Redesigning a minibinder for a histidine triad nucleotide-binding protein

The target is a histidine triad nucleotide-binding protein from Chloroflexota.

Target sequence: MTKTSCILCEVAHGRAPGKIHYEDNDIAVFDNVLDWAPIMILFVPKEHISQKQLWQNKDLFHKISTLAVDIGNDICPDGFRLLSNFGSDGLQTQDHAHLHLLGGKRLGFYLNF

Starting binder sequence: SRARRRELARQARARFRAERRAAGLPADDLNYGALYLDDDRVRIYGIDSSGRVSKATYRRLDQ

Co-folded model of the target and the binder:
């Protein structure tokens, strides 16, 4: 299921601009619009599903996590960070599930309260 | 363009499948994907049902 009001759906299906790094029948991987680090990419299921649905889908999550580690080790051999944001306090801004990969430099600590 | 990269990926996937068959390896039960390294190079991923990754890198052939 895709959703035309969802920017992640639109990029993943090639209906909106985005630099696609990897694609298969289930997943698209493309640049984040943010540039806080030299490498900021998103691993996005093509189906419009929630963050919870992705993380609780055994086969799809295993595939995304396997790809993220493999690609991360290749493009960021000195290390990278994987994360997902859940809910308002987690600063989630898109309902469509996605996994962030950040790297290409020494990353800072997680939080600064 | 995305179309140009997808053409490269289609050609590279066919080469990857042929090489696996020549080596006596499964080629039809894999989930195939493409990592675009640049406009002229692609890495084909073949992922089996257990999550095992096989991959190879291909360069665009001369025209």
């Amino acid at each position: 299921m895709t959703k035309t009001s969802c920017i992640l759906c639109e990029v993943a299906h090639g209906r909106a601009p985005g630099k696609i790094h990897y694609e298969d029948n289930d997943i698209a991987v493309f640049d984040n619009v943010l540039d806080w680090a030299p490498i900021m990419i998103l691993f996005v299921p093509k189906e419009h599903i929630s963050q919870k649905q992705l993380w609780q889908n055994k086969d799809l999550f295993h595939k995304i996590s396997t790809l993220a580690v493999d690609i991360g080790n290749d493009i960021c051999p000195d290390g990278f960070r994987l994360l997902s944001n859940f809910g308002s306090d987690g600063l989630q801004t898109q309902d469509h599930a996605h996994l962030h990969l950040l790297g290409g430099k020494r990353l800072g600590f997680y939080l600064n309260f | 363009s995305r179309a140009r990269r997808r053409e490269l990926a289609r050609q590279a996937r066919a080469r990857f499948r042929a090489e696996r068959r020549a080596a006596g390896l499964p080629a039809d039960d894999l989930n195939y994907g493409a990592l675009y390294l640049d406009d002229d190079r692609v890495r084909i991923y073949g992922i089996d049902s257990s999550g095992r990754v096989s991959k190879a890198t291909y360069r665009r052939l001369d025209q």

Every structure and binding outcome here comes from computational prediction, not from measurement.

The first mutant puts proline in place of the binder's Ala34, a first-strand residue whose backbone hydrogen-bonds to that of target Glu23. The way I see it, this is a large predicted loss for binding. No reliable complex emerges, probably because proline lacks the amide hydrogen used in strand pairing. The starting design remains the current lead.

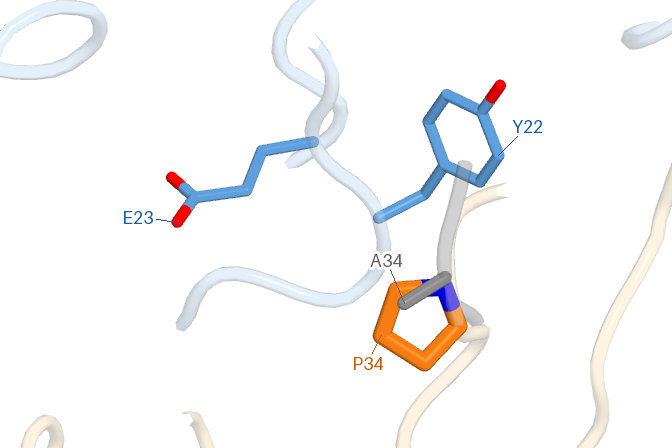
Proline in place of Ala34 near target Tyr22 and Glu23, with the old side chain gray, the new one orange and target residues blue. These views use one predicted model apiece and draw its polar contacts as dashes; a bond that most other predictions lack is treated as absent in the text.

Next comes arginine in place of both Gly33, which grazes target Tyr22, Glu23 and Asp24, and third-strand Lys55, which forms a salt bridge with target Asp70. This mutant is predicted to bind far less avidly than the current lead. Its placement is uncertain. Position 55 keeps its charge, so crowding at 33 is a plausible but unproven cause.

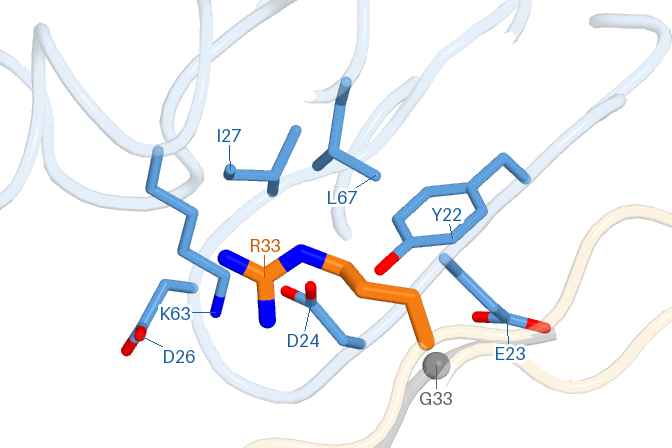
Arginine in place of Gly33, overlaid on the earlier pose near target Tyr22, Glu23 and Asp24.

Arginine in place of Tyr36 is paired with serine in place of Lys55, the partner of target Asp70. The first-strand tyrosine rests against target Ile20, His21 and Glu23, pairing backbones with His21 and hydrogen-bonding to Glu23. Predicted binding is greatly diminished. No convincing pose is found, and losing either the ring or the salt bridge could be responsible.

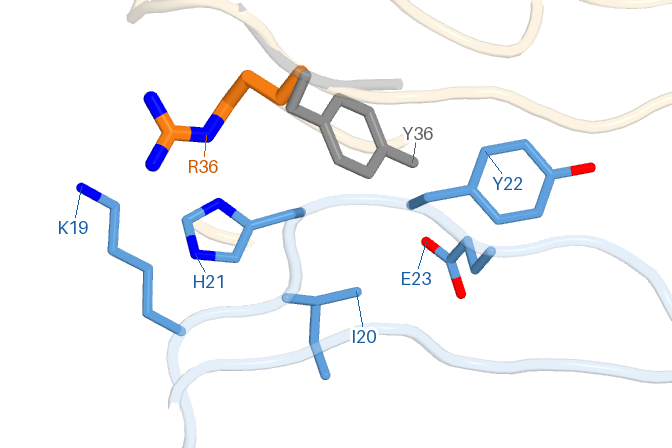
Arginine in place of Tyr36, overlaid on the earlier pose near target Ile20, His21 and Glu23.

In the binder's helix, glutamate goes in place of Arg6, which lies against target Glu23 in a salt bridge. The predicted effect on binding is unfavorable. Glu6 finds no lasting partner, binder Arg2 and Tyr36 lose their polar bonds to Glu23, and Tyr36 stops packing against target His21. Repulsion between the glutamates likely loosens this patch.

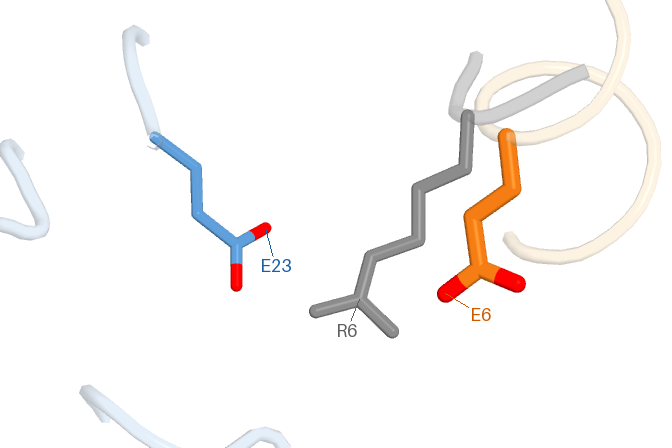
Glutamate in place of Arg6, shown with target Glu23.

Another mutant has glycine in place of Ala34, the backbone partner of target Glu23, and lysine in place of Leu35, which nestles against target His21 and Tyr22. I read this as a large loss for predicted binding. The model cannot place the binder confidently. Glycine may slacken the strand, while lysine may bring charge into a greasy spot.

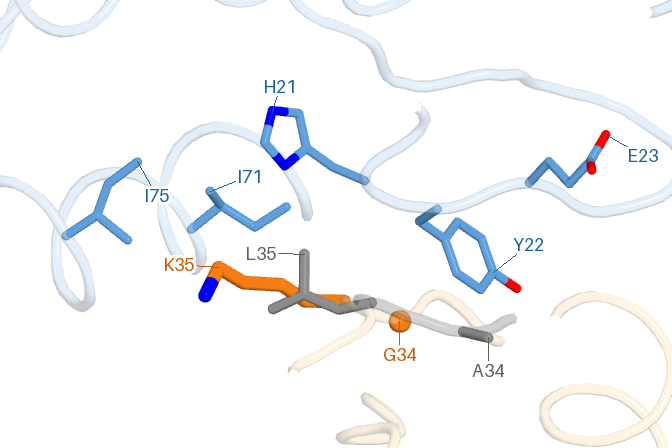
Glycine in place of Ala34 and lysine in place of Leu35, near target His21, Tyr22 and Glu23.

Tyrosine in place of Arg2 comes with alanine in place of Arg6. Both arginines form salt bridges with target Glu23, and Arg2 also touches target Ile20 and hydrogen-bonds to the Ala12 backbone. This mutant is expected to bind less avidly than the current lead. Neither newcomer keeps a contact, and binder Tyr36 loses its packing with target His21, suggesting that positive charge helps anchor the helix.

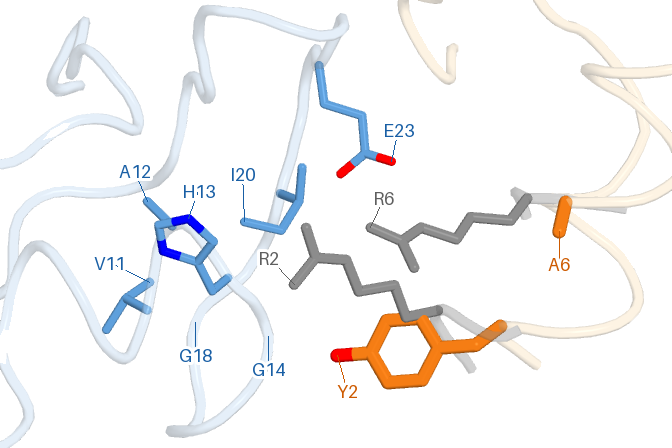
Tyrosine in place of Arg2 and alanine in place of Arg6, with target Ala12, Ile20 and Glu23.

Here we examine leucine in place of Ala34, valine in place of Leu35 and leucine in place of Ile47. The first two sit along target His21 to Glu23, while second-strand Ile47 leans on Lys63 and Leu67 of a target helix. Modelled binding is sharply diminished, with no trustworthy pose. All three stay hydrophobic, so shape may be the problem.

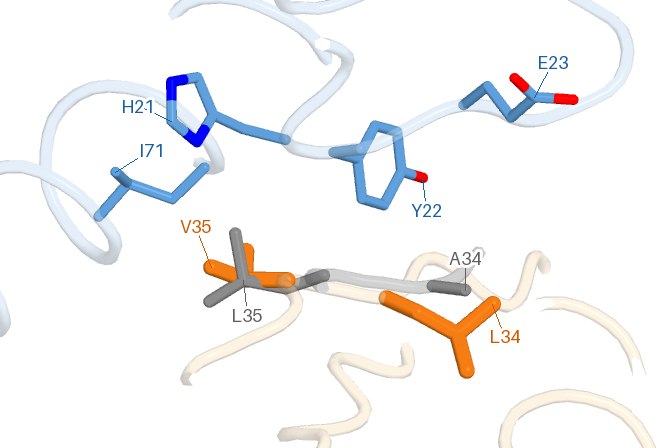
Leucine in place of Ala34 and valine in place of Leu35, near target His21, Tyr22 and Glu23.

Leucine now goes in place of both Tyr32 and Tyr36, with phenylalanine in place of Leu35. Loop residue Tyr32 brushes target Asp24 and Asn25, and the other two cover target Ile20 to Glu23. The computed effect on binding is strongly unfavorable. Losing the Tyr36 ring is a possible reason, but there is no dependable complex to inspect.

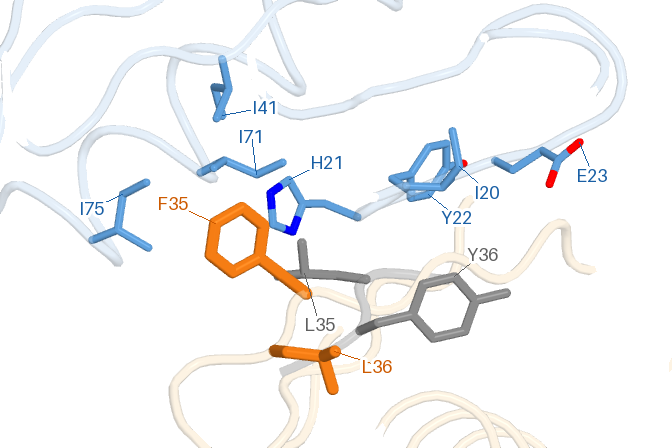
Phenylalanine in place of Leu35 and leucine in place of Tyr36, near target Ile20, His21, Tyr22 and Glu23.

Glutamate in place of Lys55 reverses the charge of the residue that pairs with target Asp70. As I see it, this is a major predicted loss for binding. The binder finds no settled position, plausibly because an attraction has become a repulsion.

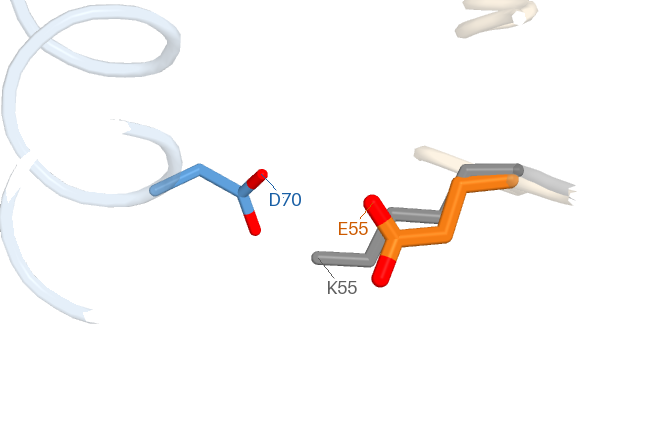
Glutamate in place of Lys55, overlaid on the earlier pose beside target Asp70.

On the second strand, histidine goes in place of Arg43, the salt-bridge partner of target Asp74. The mutant is predicted to bind less avidly than the current lead. His43 hardly reaches Asp74, which instead bonds with binder Tyr45 and Lys55. Those contacts apparently do not make up for a shorter, mostly neutral side chain.

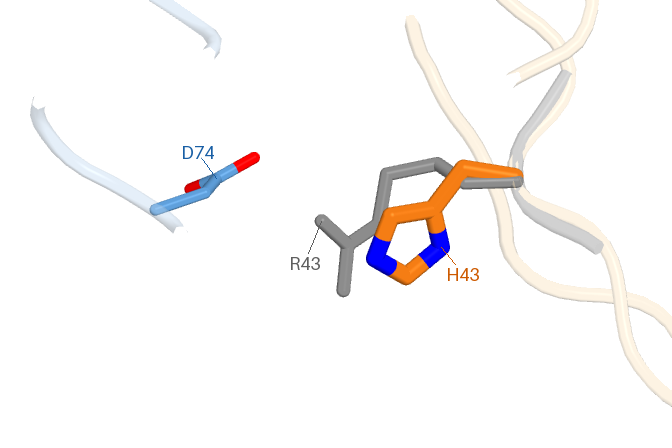
Histidine in place of Arg43, beside target Asp74.

Alanine in place of Lys55 trims the partner of target Asp70 to a methyl group. Predicted binding is severely diminished, and no clear pose remains. Since alanine adds no repulsion, the lysine itself seems important, probably for its salt bridge.

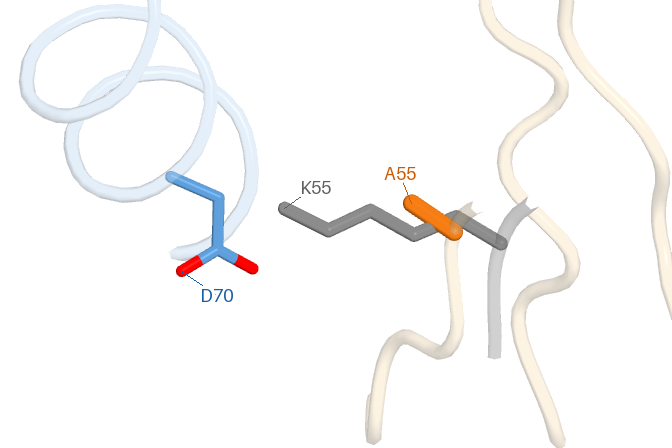
Alanine in place of Lys55, beside target Asp70.

Lysine in place of Arg6 and asparagine in place of Tyr36 alter two residues that grip target Glu23, the tyrosine also covering Ile20 and His21. The expected effect on binding is very unfavorable. The complex is poorly defined. Lysine preserves the charge, so I suspect the missing ring, though neither change is tested alone.

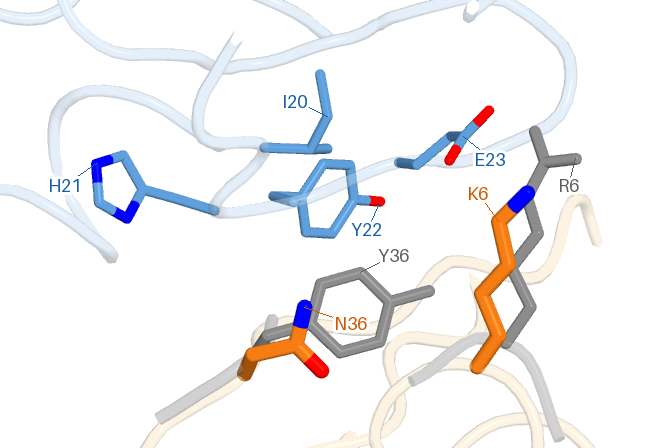
Lysine in place of Arg6 and asparagine in place of Tyr36, near target Ile20, His21 and Glu23.

The next mutant carries lysine in place of Gly33, serine in place of Ala34 and asparagine in place of Lys55. The first two lie beside target Glu23, and the third pairs with target Asp70. I take this as a heavy predicted loss for binding. No credible pose appears. Removing Lys55 could suffice, so this says little about the other changes.

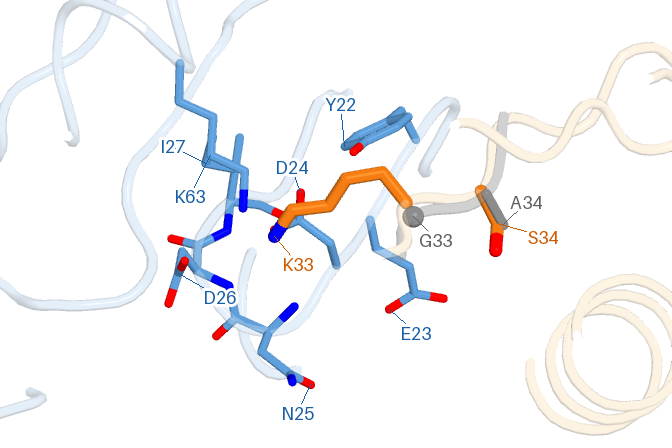
Lysine in place of Gly33 and serine in place of Ala34, overlaid on the earlier pose near target Tyr22, Glu23 and Asp24.

Aspartate goes in place of Asn31, a loop residue that only skims target Lys63. This mutant is expected to bind more avidly than the current lead, and it takes over that role. Asp31 forms a salt bridge with Lys63, which seems to outweigh both the like charge of nearby target Asp26 and the lost packing of binder Tyr36 against target His21.

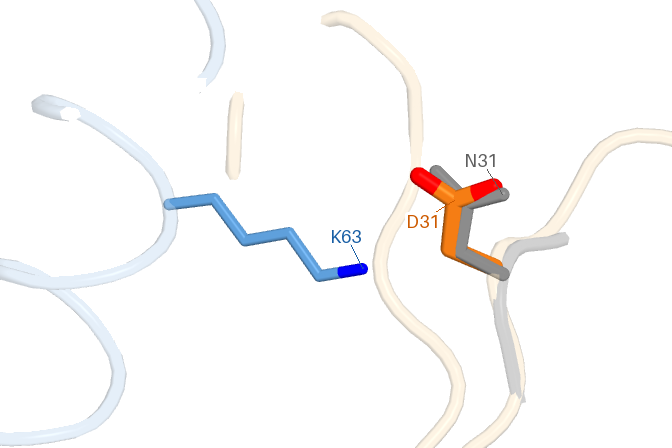
Aspartate in place of Asn31, beside target Lys63.

With Asp31 retained, we examine valine in place of Ala9, histidine in place of Tyr32 and serine in place of Lys55. Helical Ala9 has no regular contact, Tyr32 brushes target Asp24 and Asn25, and Lys55 pairs with target Asp70. Computed binding is greatly diminished, so the changes are dropped. The pose is unreliable, as with every earlier replacement of Lys55.

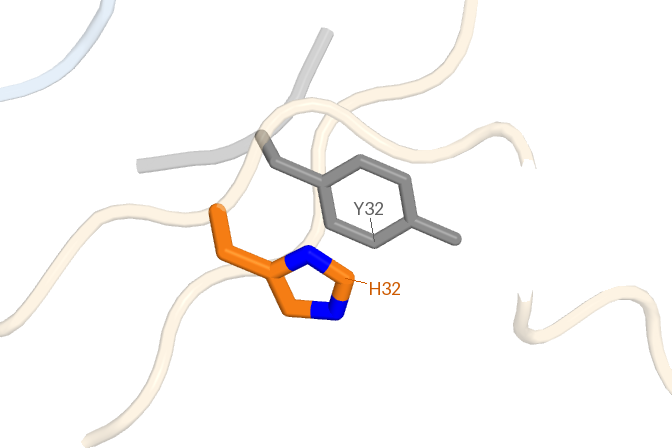
Histidine in place of Tyr32, with no target residue near enough to draw.

Tryptophan in place of Leu35, which rests on target His21 and Tyr22, comes with proline in place of Leu61, a loop residue without a stable target contact. The predicted effect on binding is favorable, and both changes join the current lead. Trp35 keeps leucine's contacts and reaches target Ile71 and Ile75. Binder Tyr45 shifts from target Asp70 to Ile71 and Asp74, while binder Val53 meets Asp70. Pro61 stays off the interface, so broader hydrophobic packing is the likelier explanation, though it is not isolated.

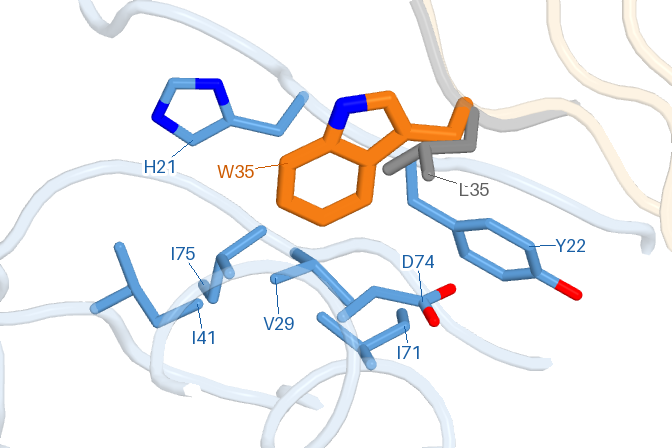
Tryptophan in place of Leu35, among target His21, Tyr22, Ile71 and Ile75.

Next are tryptophan in place of Arg5 and glutamine in place of Tyr45. Helical Arg5 hydrogen-bonds to the target's Ile20 backbone, while second-strand Tyr45 presses against target Tyr22, Leu67 and Ile71 and hydrogen-bonds to Asp74. To my eye, this is a large predicted loss for binding, and the current lead stands. Trp5 holds no contact, Gln45 only grazes Tyr22, and binder Trp35, Tyr36 and Val53 lose some packing. Binder Arg2 gains contacts with target Val11 and Ile20, apparently too little to replace the ring and the helix's hydrogen bond.

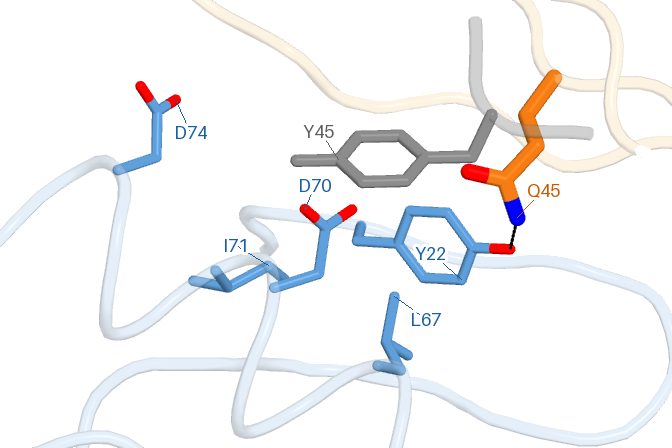
Glutamine in place of Tyr45, with target Tyr22, Leu67, Ile71 and Asp74.

Tryptophan in place of Tyr45 arrives with serine in place of Leu30 and threonine in place of Arg41. Of the old residues, only Tyr45 consistently touches the target, at Tyr22, Leu67, Ile71 and Asp74. This mutant is predicted to bind more avidly than the current lead, and all three changes are kept. Trp45 spans target Tyr22, Lys63, Thr66 and Leu67 and hydrogen-bonds to Asp70. Binder Asp31 gains hydrogen bonds to target Asn25, while Trp35 releases target His21 and Ile75, and Val53 leaves Asp70. The larger ring probably bridges the target's strand and helix better, although Ser30 and Thr41, which make no lasting contacts, could help indirectly.

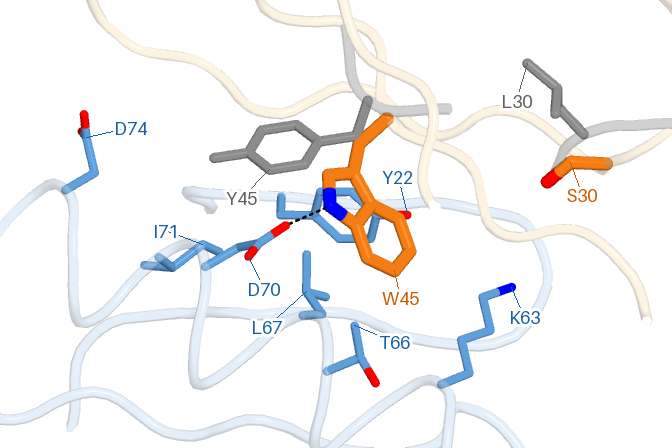
Tryptophan in place of Tyr45 and serine in place of Leu30, with target Tyr22, Lys63, Thr66, Leu67 and Asp70.

That mutant is the best overall. Carrying Ser30, Asp31, Trp35, Thr41, Trp45 and Pro61, it is predicted to bind far better than the starting design, with a confidently modelled interface.

Final binder sequence: SRARRRELARQARARFRAERRAAGLPADDSDYGAWYLDDDTVRIWGIDSSGRVSKATYRRPDQ

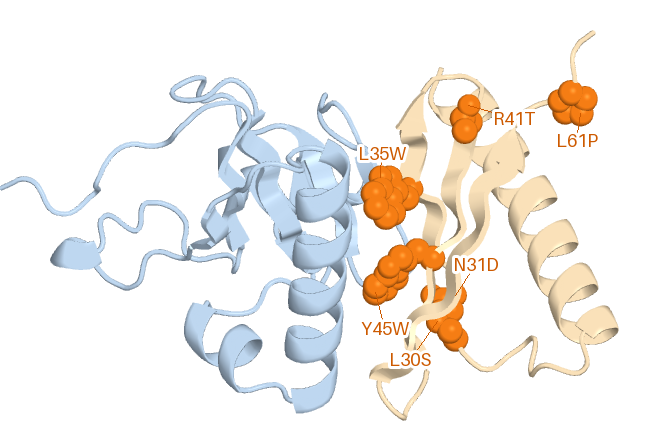
The whole final complex, with the target pale blue, the binder pale orange and side chains that differ from the start as orange spheres.

The predictions favor a binder that pairs its backbone at positions 34 and 36 with target Glu23 and His21, keeping alanine and tyrosine there. They favor large aromatic side chains at 35 and 45, linking target Tyr22 to the neighboring helix, although each tryptophan arrived with other changes. Around this core, they favor positive charges facing the target's acids: Arg2 and Arg6 at Glu23, Arg43 at Asp74 and especially Lys55 at Asp70. Aspartate suits binder position 31, meeting target Lys63 at first and Asn25 in the final model.

The clearest things to avoid are proline at 34, an acid at 6, histidine at 43 and loss of the lysine at 55. On the weaker evidence of combined changes, the predictions also discourage long, basic side chains at 33, replacing Tyr36 and giving up the aromatic ring at 45.